The starting design is a 104-residue helical minibinder, modelled against the protein with UniProt accession Q8WWC4.

The target sequence, which may be one domain of that protein: STEEKPQQHQKTKMIVLGFSNPINWVRTRIKAFLIWAYFDKEFSITEFSEGAKQAFAHVSKLLSQCKFDLLEELVAKEVLHALKEKVTSLPDNHKNALAANIDEIVFTSTGDISIYYDEKGRKFVNILMCFWYLTSANIPSETLRGASVFQVKLGNQNVETKQLLSASYEFQREFTQGVKPDWTIARIEHSKLLE

The starting binder: SPEKEEWSWKAFEKYKQGELDKALEIFKELVKKYPDHLEALVMMGLLYLEKGDPRKAIEVLETAISMAPEYVFIYKLLGEMLQELGKHEEAEKYRQKAERLRNE

Modelled complex:
């Protein structure tokens, strides 16, 4: 049985994402409090995280379908431009693996939160969100070396193999007075698929 | 108060510049003048964590809950920090307090 190794890999990946690092968790929660205290009294990290999960499912599907025009209002221009070439060059099965179904996102984690001003005094917040999702895309295991594989037992002895993948989306919002309060995706990483 | 906001932003700028000791000094002076300034106490907690002093961070966060005992998130912070220090019984006390407040 490989249960020990798959569990160890997932536990290790959670530790890398800060789940088992209580000091990192505390820093993140304090920074979320600072957004509320200094920037936006209606900000909630819980509501933000749920919205980010929805955005991840939506954006990842559009990426897999190469519908880049529909991403122009959601993803920073420079990021989208770089992604077009990478996504278009992927085999179809790798493109399909980019798409995360909302029901199959099994773990969402808040990573680093950055609060800063630029040299013009504009106020920014960046929130890194990490997502772990299952896919049935037919990708050779050598391409996904190191990825966790789950087997789902069906009641009639059929076994469906699903692979666990991760992605990191960094969200950015300008909180400068008078600026429309929109979140833009400023960085996208799909582990093992997009570098 | 405009003065409280101005000092808080000055200290926050020092923090963003990596000048942790200077930011901490400003927040200490702010708390002297405004002892019920919750944001300053929570920022001091963050600064002590960045400086690698979780015991001081716990101390200032405990001061924060004495000022604002209804803020559930502070009890959750204390629970996680005490767990990291191996003080499991104290951590559980704060976690139970946080749960009682959420259910009220």
């Amino acid at each position: 049985s490989t249960e020990e190794k798959p569990q160890q890999h997932q536990k290790t990946k959670m530790i890398v994402l800060g789940f088992s690092n209580p000091i990192n968790w505390v820093r993140t929660r304090i920074k979320a409090f600072l957004i509320w205290a200094y920037f936006d009294k209606e900000f909630s990290i819980t509501e933000f995280s749920e919205g980010a999960k929805q955005a991840f499912a939506h954006v990842s599907k559009l990426l897999s379908q190469c519908k880049f025009d529909l991403l122009e209002e959601l993803v920073a221009k420079e990021v989208l431009h770089a992604l077009k070439e990478k996504v278009t060059s992927l085999p179809d099965n790798h493109k399909n693996a980019l798409a995360a179904n909302i029901d199959e996102i099994v773990f969402t984690s808040t990573g680093d939160i950055s609060i800063y001003y630029d040299e013009k005094g504009r106020k920014f917040v960046n929130i890194l969100m990490c997502f772990w999702y299952l896919t049935s895309a037919n990708i050779p295991s050598e391409t996904l070396r190191g990825a966790s594989v789950f087997q789902v037992k069906l009641g009639n002895q059929n076994v469906e193999t699903k692979q666990l993948l991760s992605a990191s989306y960094e969200f950015q919002r300008e909180f400068t007075q008078g600026v429309k309060p929109d979140w833009t995706i400023a960085r996208i990483e799909h582990s093992k698929l997009l570098e | 108060s405009p003065e409280k906001e101005e000092w808080s932003w000055k200290a926050f700028e020092k923090y963003k510049q990596g000048e942790l000791d200077k930011a901490l000094e400003i927040f200490k002076e702010l708390v002297k003048k405004y002892p019920d300034h919750l944001e300053a106490l929570v920022m001091m907690g963050l600064l002590y964590l960045e400086k690698g002093d979780p015991r001081k961070a716990i101390e200032v966060l405990e001061t924060a809950i004495s000022m604002a005992p209804e803020y559930v998130f502070i009890y959750k912070l204390l629970g996680e920090m005490l767990q990291e220090l191996g003080k499991h019984e104290e951590a559980e006390k704060y976690r139970q307090k946080a749960e009682r407040l959420r259910n009220e």

Every structure and every verdict on binding here comes from computation, not from experiment.

The binder lays its first, third and fifth helices along one target helix. In the middle, binder V42, M43, L46 and L77 cover a hydrophobic stripe formed by target V26, I30, F33 and L34. At one end, binder W9 meets target Y38 and F39, while binder K16 reaches I115 on a target strand. At the other, binder E84 rests on target P22 and I23. Each candidate is made from the best design so far, called the template.

The first candidate combines V42A, M43L and L49K in the third helix. Following these replacements, the binder is predicted to bind the target more weakly. In the template, binder V42 touches target I30 and F33, M43 touches target L34, and L49 touches target I23. The candidate cannot be placed reliably, so its contacts are unknown. Shrinking one hydrophobic side chain and putting a charge in place of another may both cost packing, but neither is tested alone. The template stays.

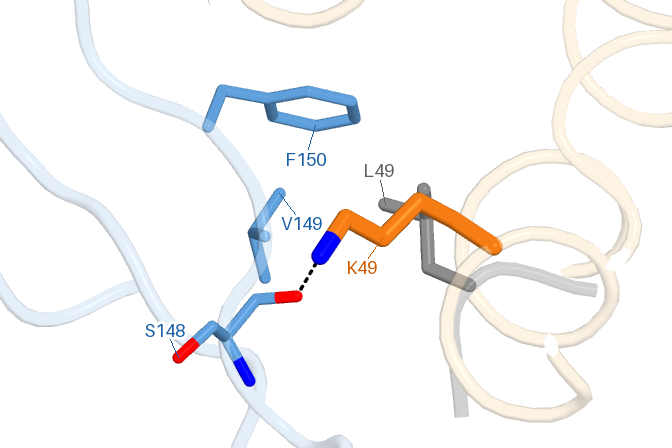
L49K near target S148, V149 and F150, with the old binder laid onto the new pose, the old side chain gray, the new one orange and target residues blue. In every panel, a dashed line is a polar contact in that particular model; the discussion ignores those that don't recur across predictions.

The K16E, M43L, Y71H, L77M variant shows far better predicted binding and becomes the template. The binder shifts on the target. Its E16 trades the lysine's hydrogen bond to the backbone of target I115 for a salt bridge with target K31. Binder L43 covers target F33 as well as L34, the loop residue H71 rests on target W36, which tyrosine only grazed, and M77 moves from target V26 and I30 to R29. Binder S8 also gains a hydrogen bond to target Y38, and W9 leaves target Y117 and picks up L34. Charge pairing and fuller cover around target L34 plausibly help, though the credit belongs to the set.

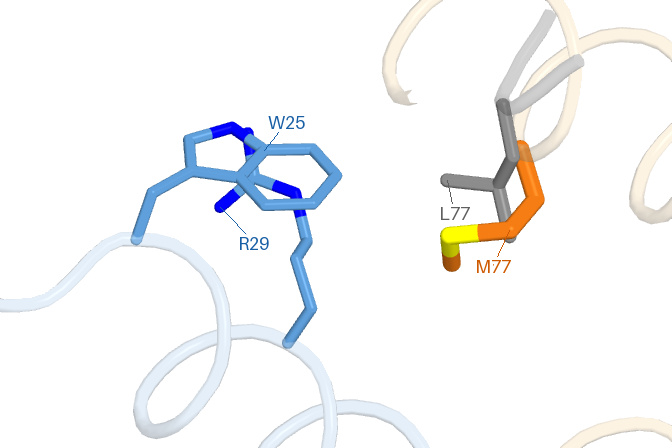
L77M beside target W25 and R29, with the old binder laid onto the new pose.

It would seem that V42A with M77L leaves predicted affinity for the target far lower. The pose shifts again: binder A42 touches target I30 where valine touched F33, and L77 returns from target R29 to V26 and I30. On the first helix, binder S8 and W9 lose their packing against target Y38, and W9 also loses target L34. Valine's branched side chain may help seat the whole binder, although the two replacements cannot be separated here. Neither is kept.

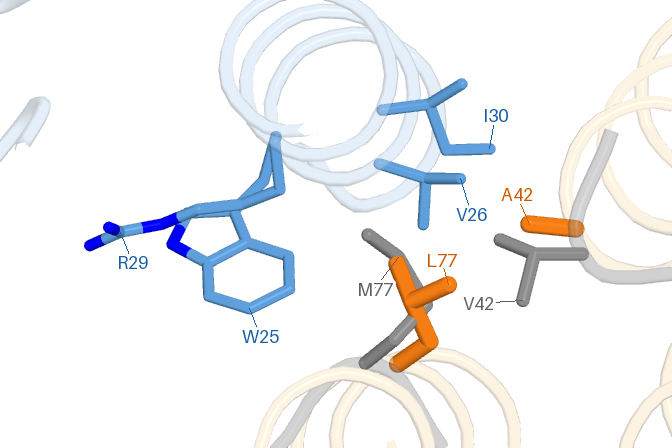
M77L and V42A with target W25, V26, R29 and I30, the old binder laid onto the new pose.

Following L49M, H71Y, M77L and E84Q, the binder is expected to bind more strongly, and this candidate becomes the template. Binder M49 keeps the leucine's contact with target V26, and Q84 stays on target W25, where the glutamate also lay. Binder L77 touches target W25 as well as R29, while Y71 gives up the histidine's contact with target W36. A flexible methionine and a neutral amide may suit this largely nonpolar end of the target helix, but the contacts change too little to identify a cause.

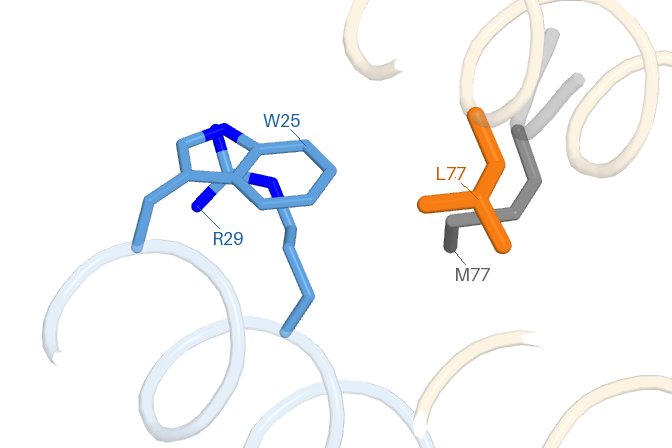
M77L beside target W25 and R29.

The E16Q, L47F variant shows poorer modelled binding and is set aside. Neutral Q16 loses the salt bridge to target K31, while binder F47 presses on target I30, which leucine only brushed. Binder W9 comes away from target L34 and Y38, and new polar contacts from binder E39 and E80 apparently do not compensate. The cost could lie in the missing charge or in the bulky ring disturbing the first helix's packing.

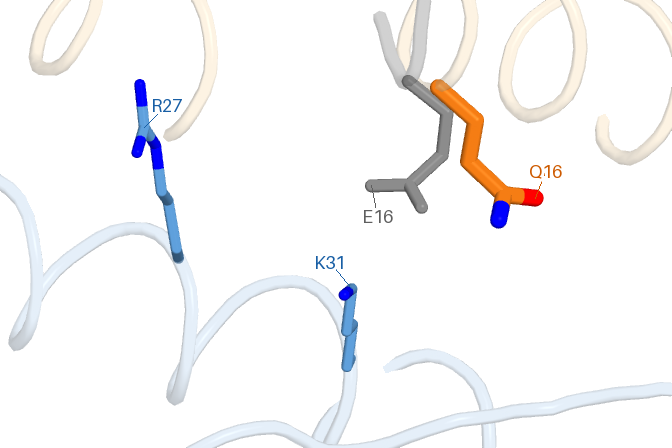
E16Q beside target R27 and K31.

It would seem that V42A, M49K and Q84R together leave computed affinity far lower, so the template stands. The original residues touch target F33, V26 and W25 respectively, whereas the candidate has no dependable placement. Every candidate carrying V42A has fared worse, which casts suspicion on the small side chain without isolating it. Added positive charges may also sit poorly on a target helix bearing R27 and R29.

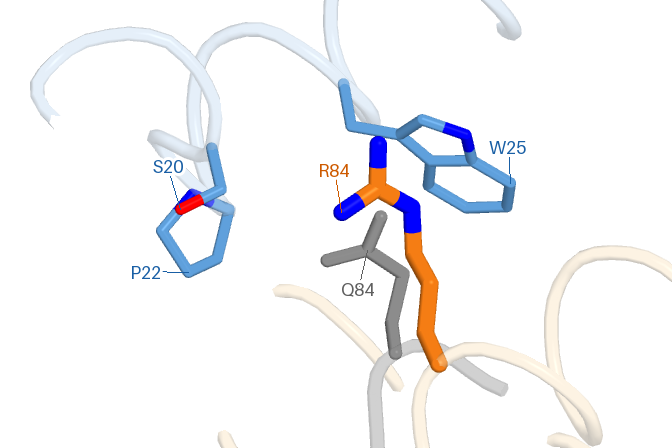
Q84R beside target S20, P22 and W25.

Following E16K and Q84E, the binder is predicted to bind about as strongly as before, and the template is unchanged. Binder K16 loses the salt bridge with target K31 and only skims target I115. Binder E84 remains on target W25, and L77 slips off target R29. The bridge to K31 therefore looks dispensable in this setting, which makes L47F the likelier, though unproven, source of the loss seen with E16Q.

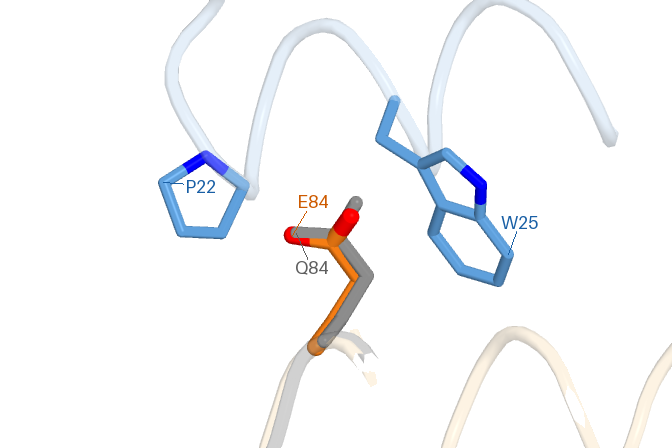
Q84E beside target P22 and W25.

The L43Y, M81L variant shows far poorer predicted binding and is dropped. In the template, binder L43 sits against target F33 and L34, and binder M81 against target W25. No trustworthy pose emerges for the candidate. Tyrosine may be too large and polar for a central site that accepts methionine or leucine, though the shorter reach of L81 could also matter.

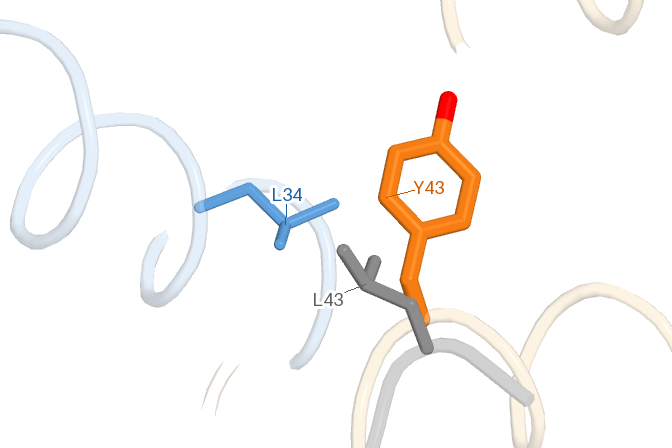
L43Y beside target L34, with the old binder laid onto the new pose.

It would seem that L77M alone leaves modelled affinity higher, and it is carried into the template. Leucine at this fifth-helix position lies against target W25 and R29, whereas methionine only grazes target F33. Elsewhere, binder E39 gains a salt bridge with target K41. The local contacts do not explain the gain, although an unbranched side chain might let the helices settle differently.

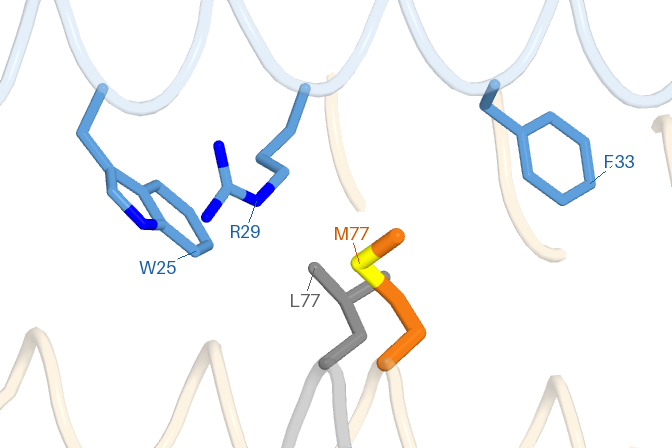
L77M among target W25, R29 and F33.

Following Q84E alone, the binder is predicted to bind slightly more weakly, so glutamine stays. Both side chains rest on target W25, but the distant bridge between binder E39 and target K41 disappears. The two residues are nearly the same shape, which suggests a mild preference for a neutral group beside the tryptophan ring.

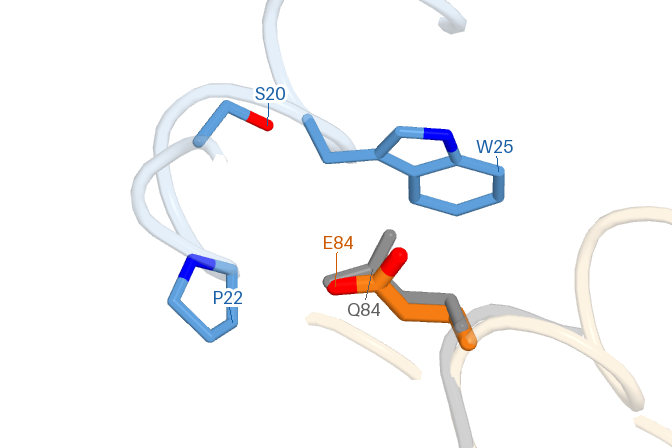
Q84E beside target S20, P22 and W25.

The E19D, Q84E variant shows poorer computed binding and is not kept. Binder position 19 lies in a loop and makes no lasting target contact with either acid. Binder E84 still touches target W25, while F73 loses target W36, and binder F12 and E50 gain packing on target I115 and R27 respectively. The drop is plainer than with Q84E alone, so the shorter aspartate may act indirectly through the loop's shape.

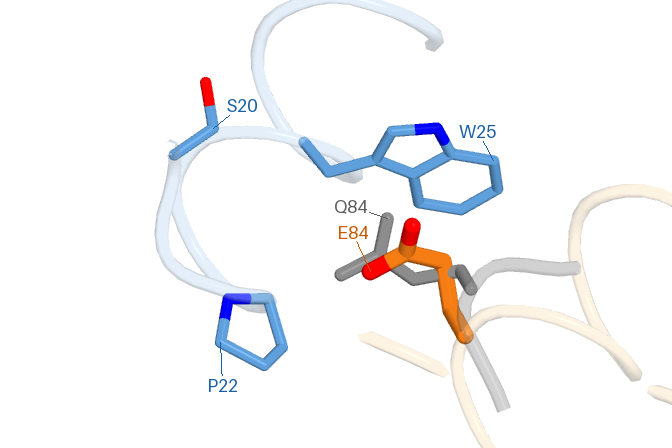
Q84E with target S20, P22 and W25 around it.

It would seem that M77Q leaves predicted affinity about where it was, and the template keeps methionine. Glutamine makes fuller contact with target F33, and binder H37 gains a hydrogen bond to target Y38, with no net benefit. Glutamine resembles methionine in length and flexibility, so those traits may matter more here than hydrophobicity.

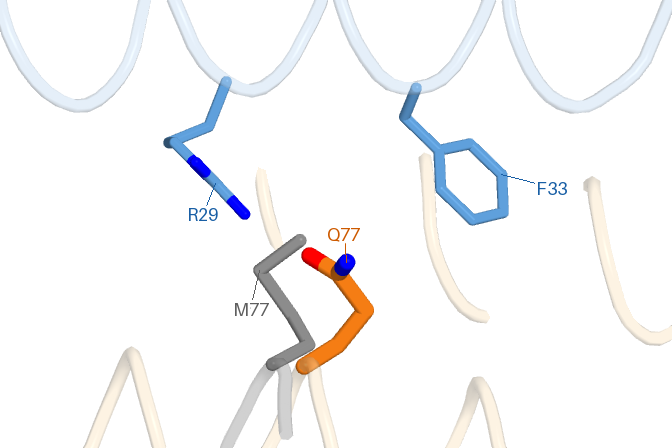
M77Q beside target R29 and F33.

Following M77Q and Q84E together, the binder is expected to bind more weakly, and the template holds. Binder Q77 swaps a faint contact with target F33 for one with R29, and E84 stays on target W25. Binder E39 loses target K41 and F73 loses target W36, while binder E16 picks up hydrogen bonds at the target's N-terminus. Two replacements that cost little or nothing separately appear to loosen the interface in combination.

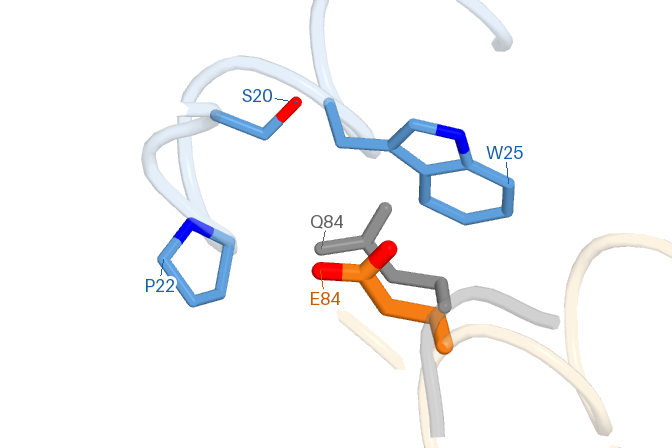
Q84E shown with target S20, P22 and W25.

The F73W variant shows essentially unchanged predicted binding, so phenylalanine remains. Either ring on the binder's fifth helix lies against target F33 and W36. The larger indole reaches no new partner, suggesting that phenylalanine already covers this aromatic patch adequately.

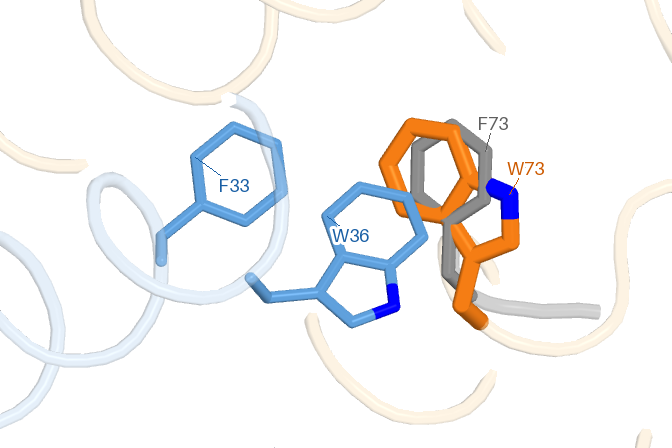
F73W beside target F33 and W36.

The best design overall is the template produced by the lone L77M replacement. It differs from the start by K16E, M43L, L49M, L77M and E84Q. It is predicted to bind far better than the starting design, with moderate confidence in the modelled interface.

Its sequence: SPEKEEWSWKAFEKYEQGELDKALEIFKELVKKYPDHLEALVLMGLLYMEKGDPRKAIEVLETAISMAPEYVFIYKMLGEMLQQLGKHEEAEKYRQKAERLRNE

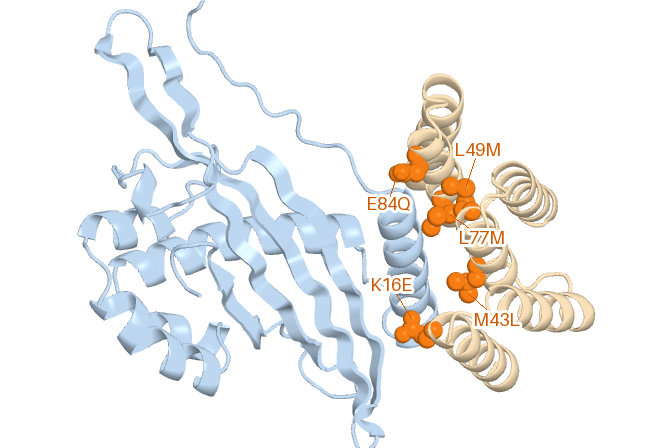
The whole final complex, with the target pale blue, the binder pale orange and the side chains that differ from the start as orange spheres.

The predictions favor a binder that covers the target helix from W25 to F39 with closely fitted nonpolar side chains. At the centre, that means binder V42 and L43 on target F33 and L34, with F12, Y15 and L46 around target I30. Aromatic residues flank them: binder W9 against target Y38 and F39, and phenylalanine or tryptophan at binder position 73 against target F33 and W36. Toward the other end, the favored design has M49 on target V26, a flexible methionine or glutamine at 77, and, by a small margin, neutral Q84 on target W25.

Around the rim, binder S8 hydrogen-bonds to target Y38, and binder E16, E39, E50 and E80 pair with target K31, K41, R27 and R29 respectively, though the first of those pairs appears optional. The predictions disfavor candidates with alanine at binder position 42, tyrosine at 43, phenylalanine at 47, lysine at 49, leucine at 81 or arginine at 84. Each of these appears only alongside other replacements, so its individual cost remains uncertain.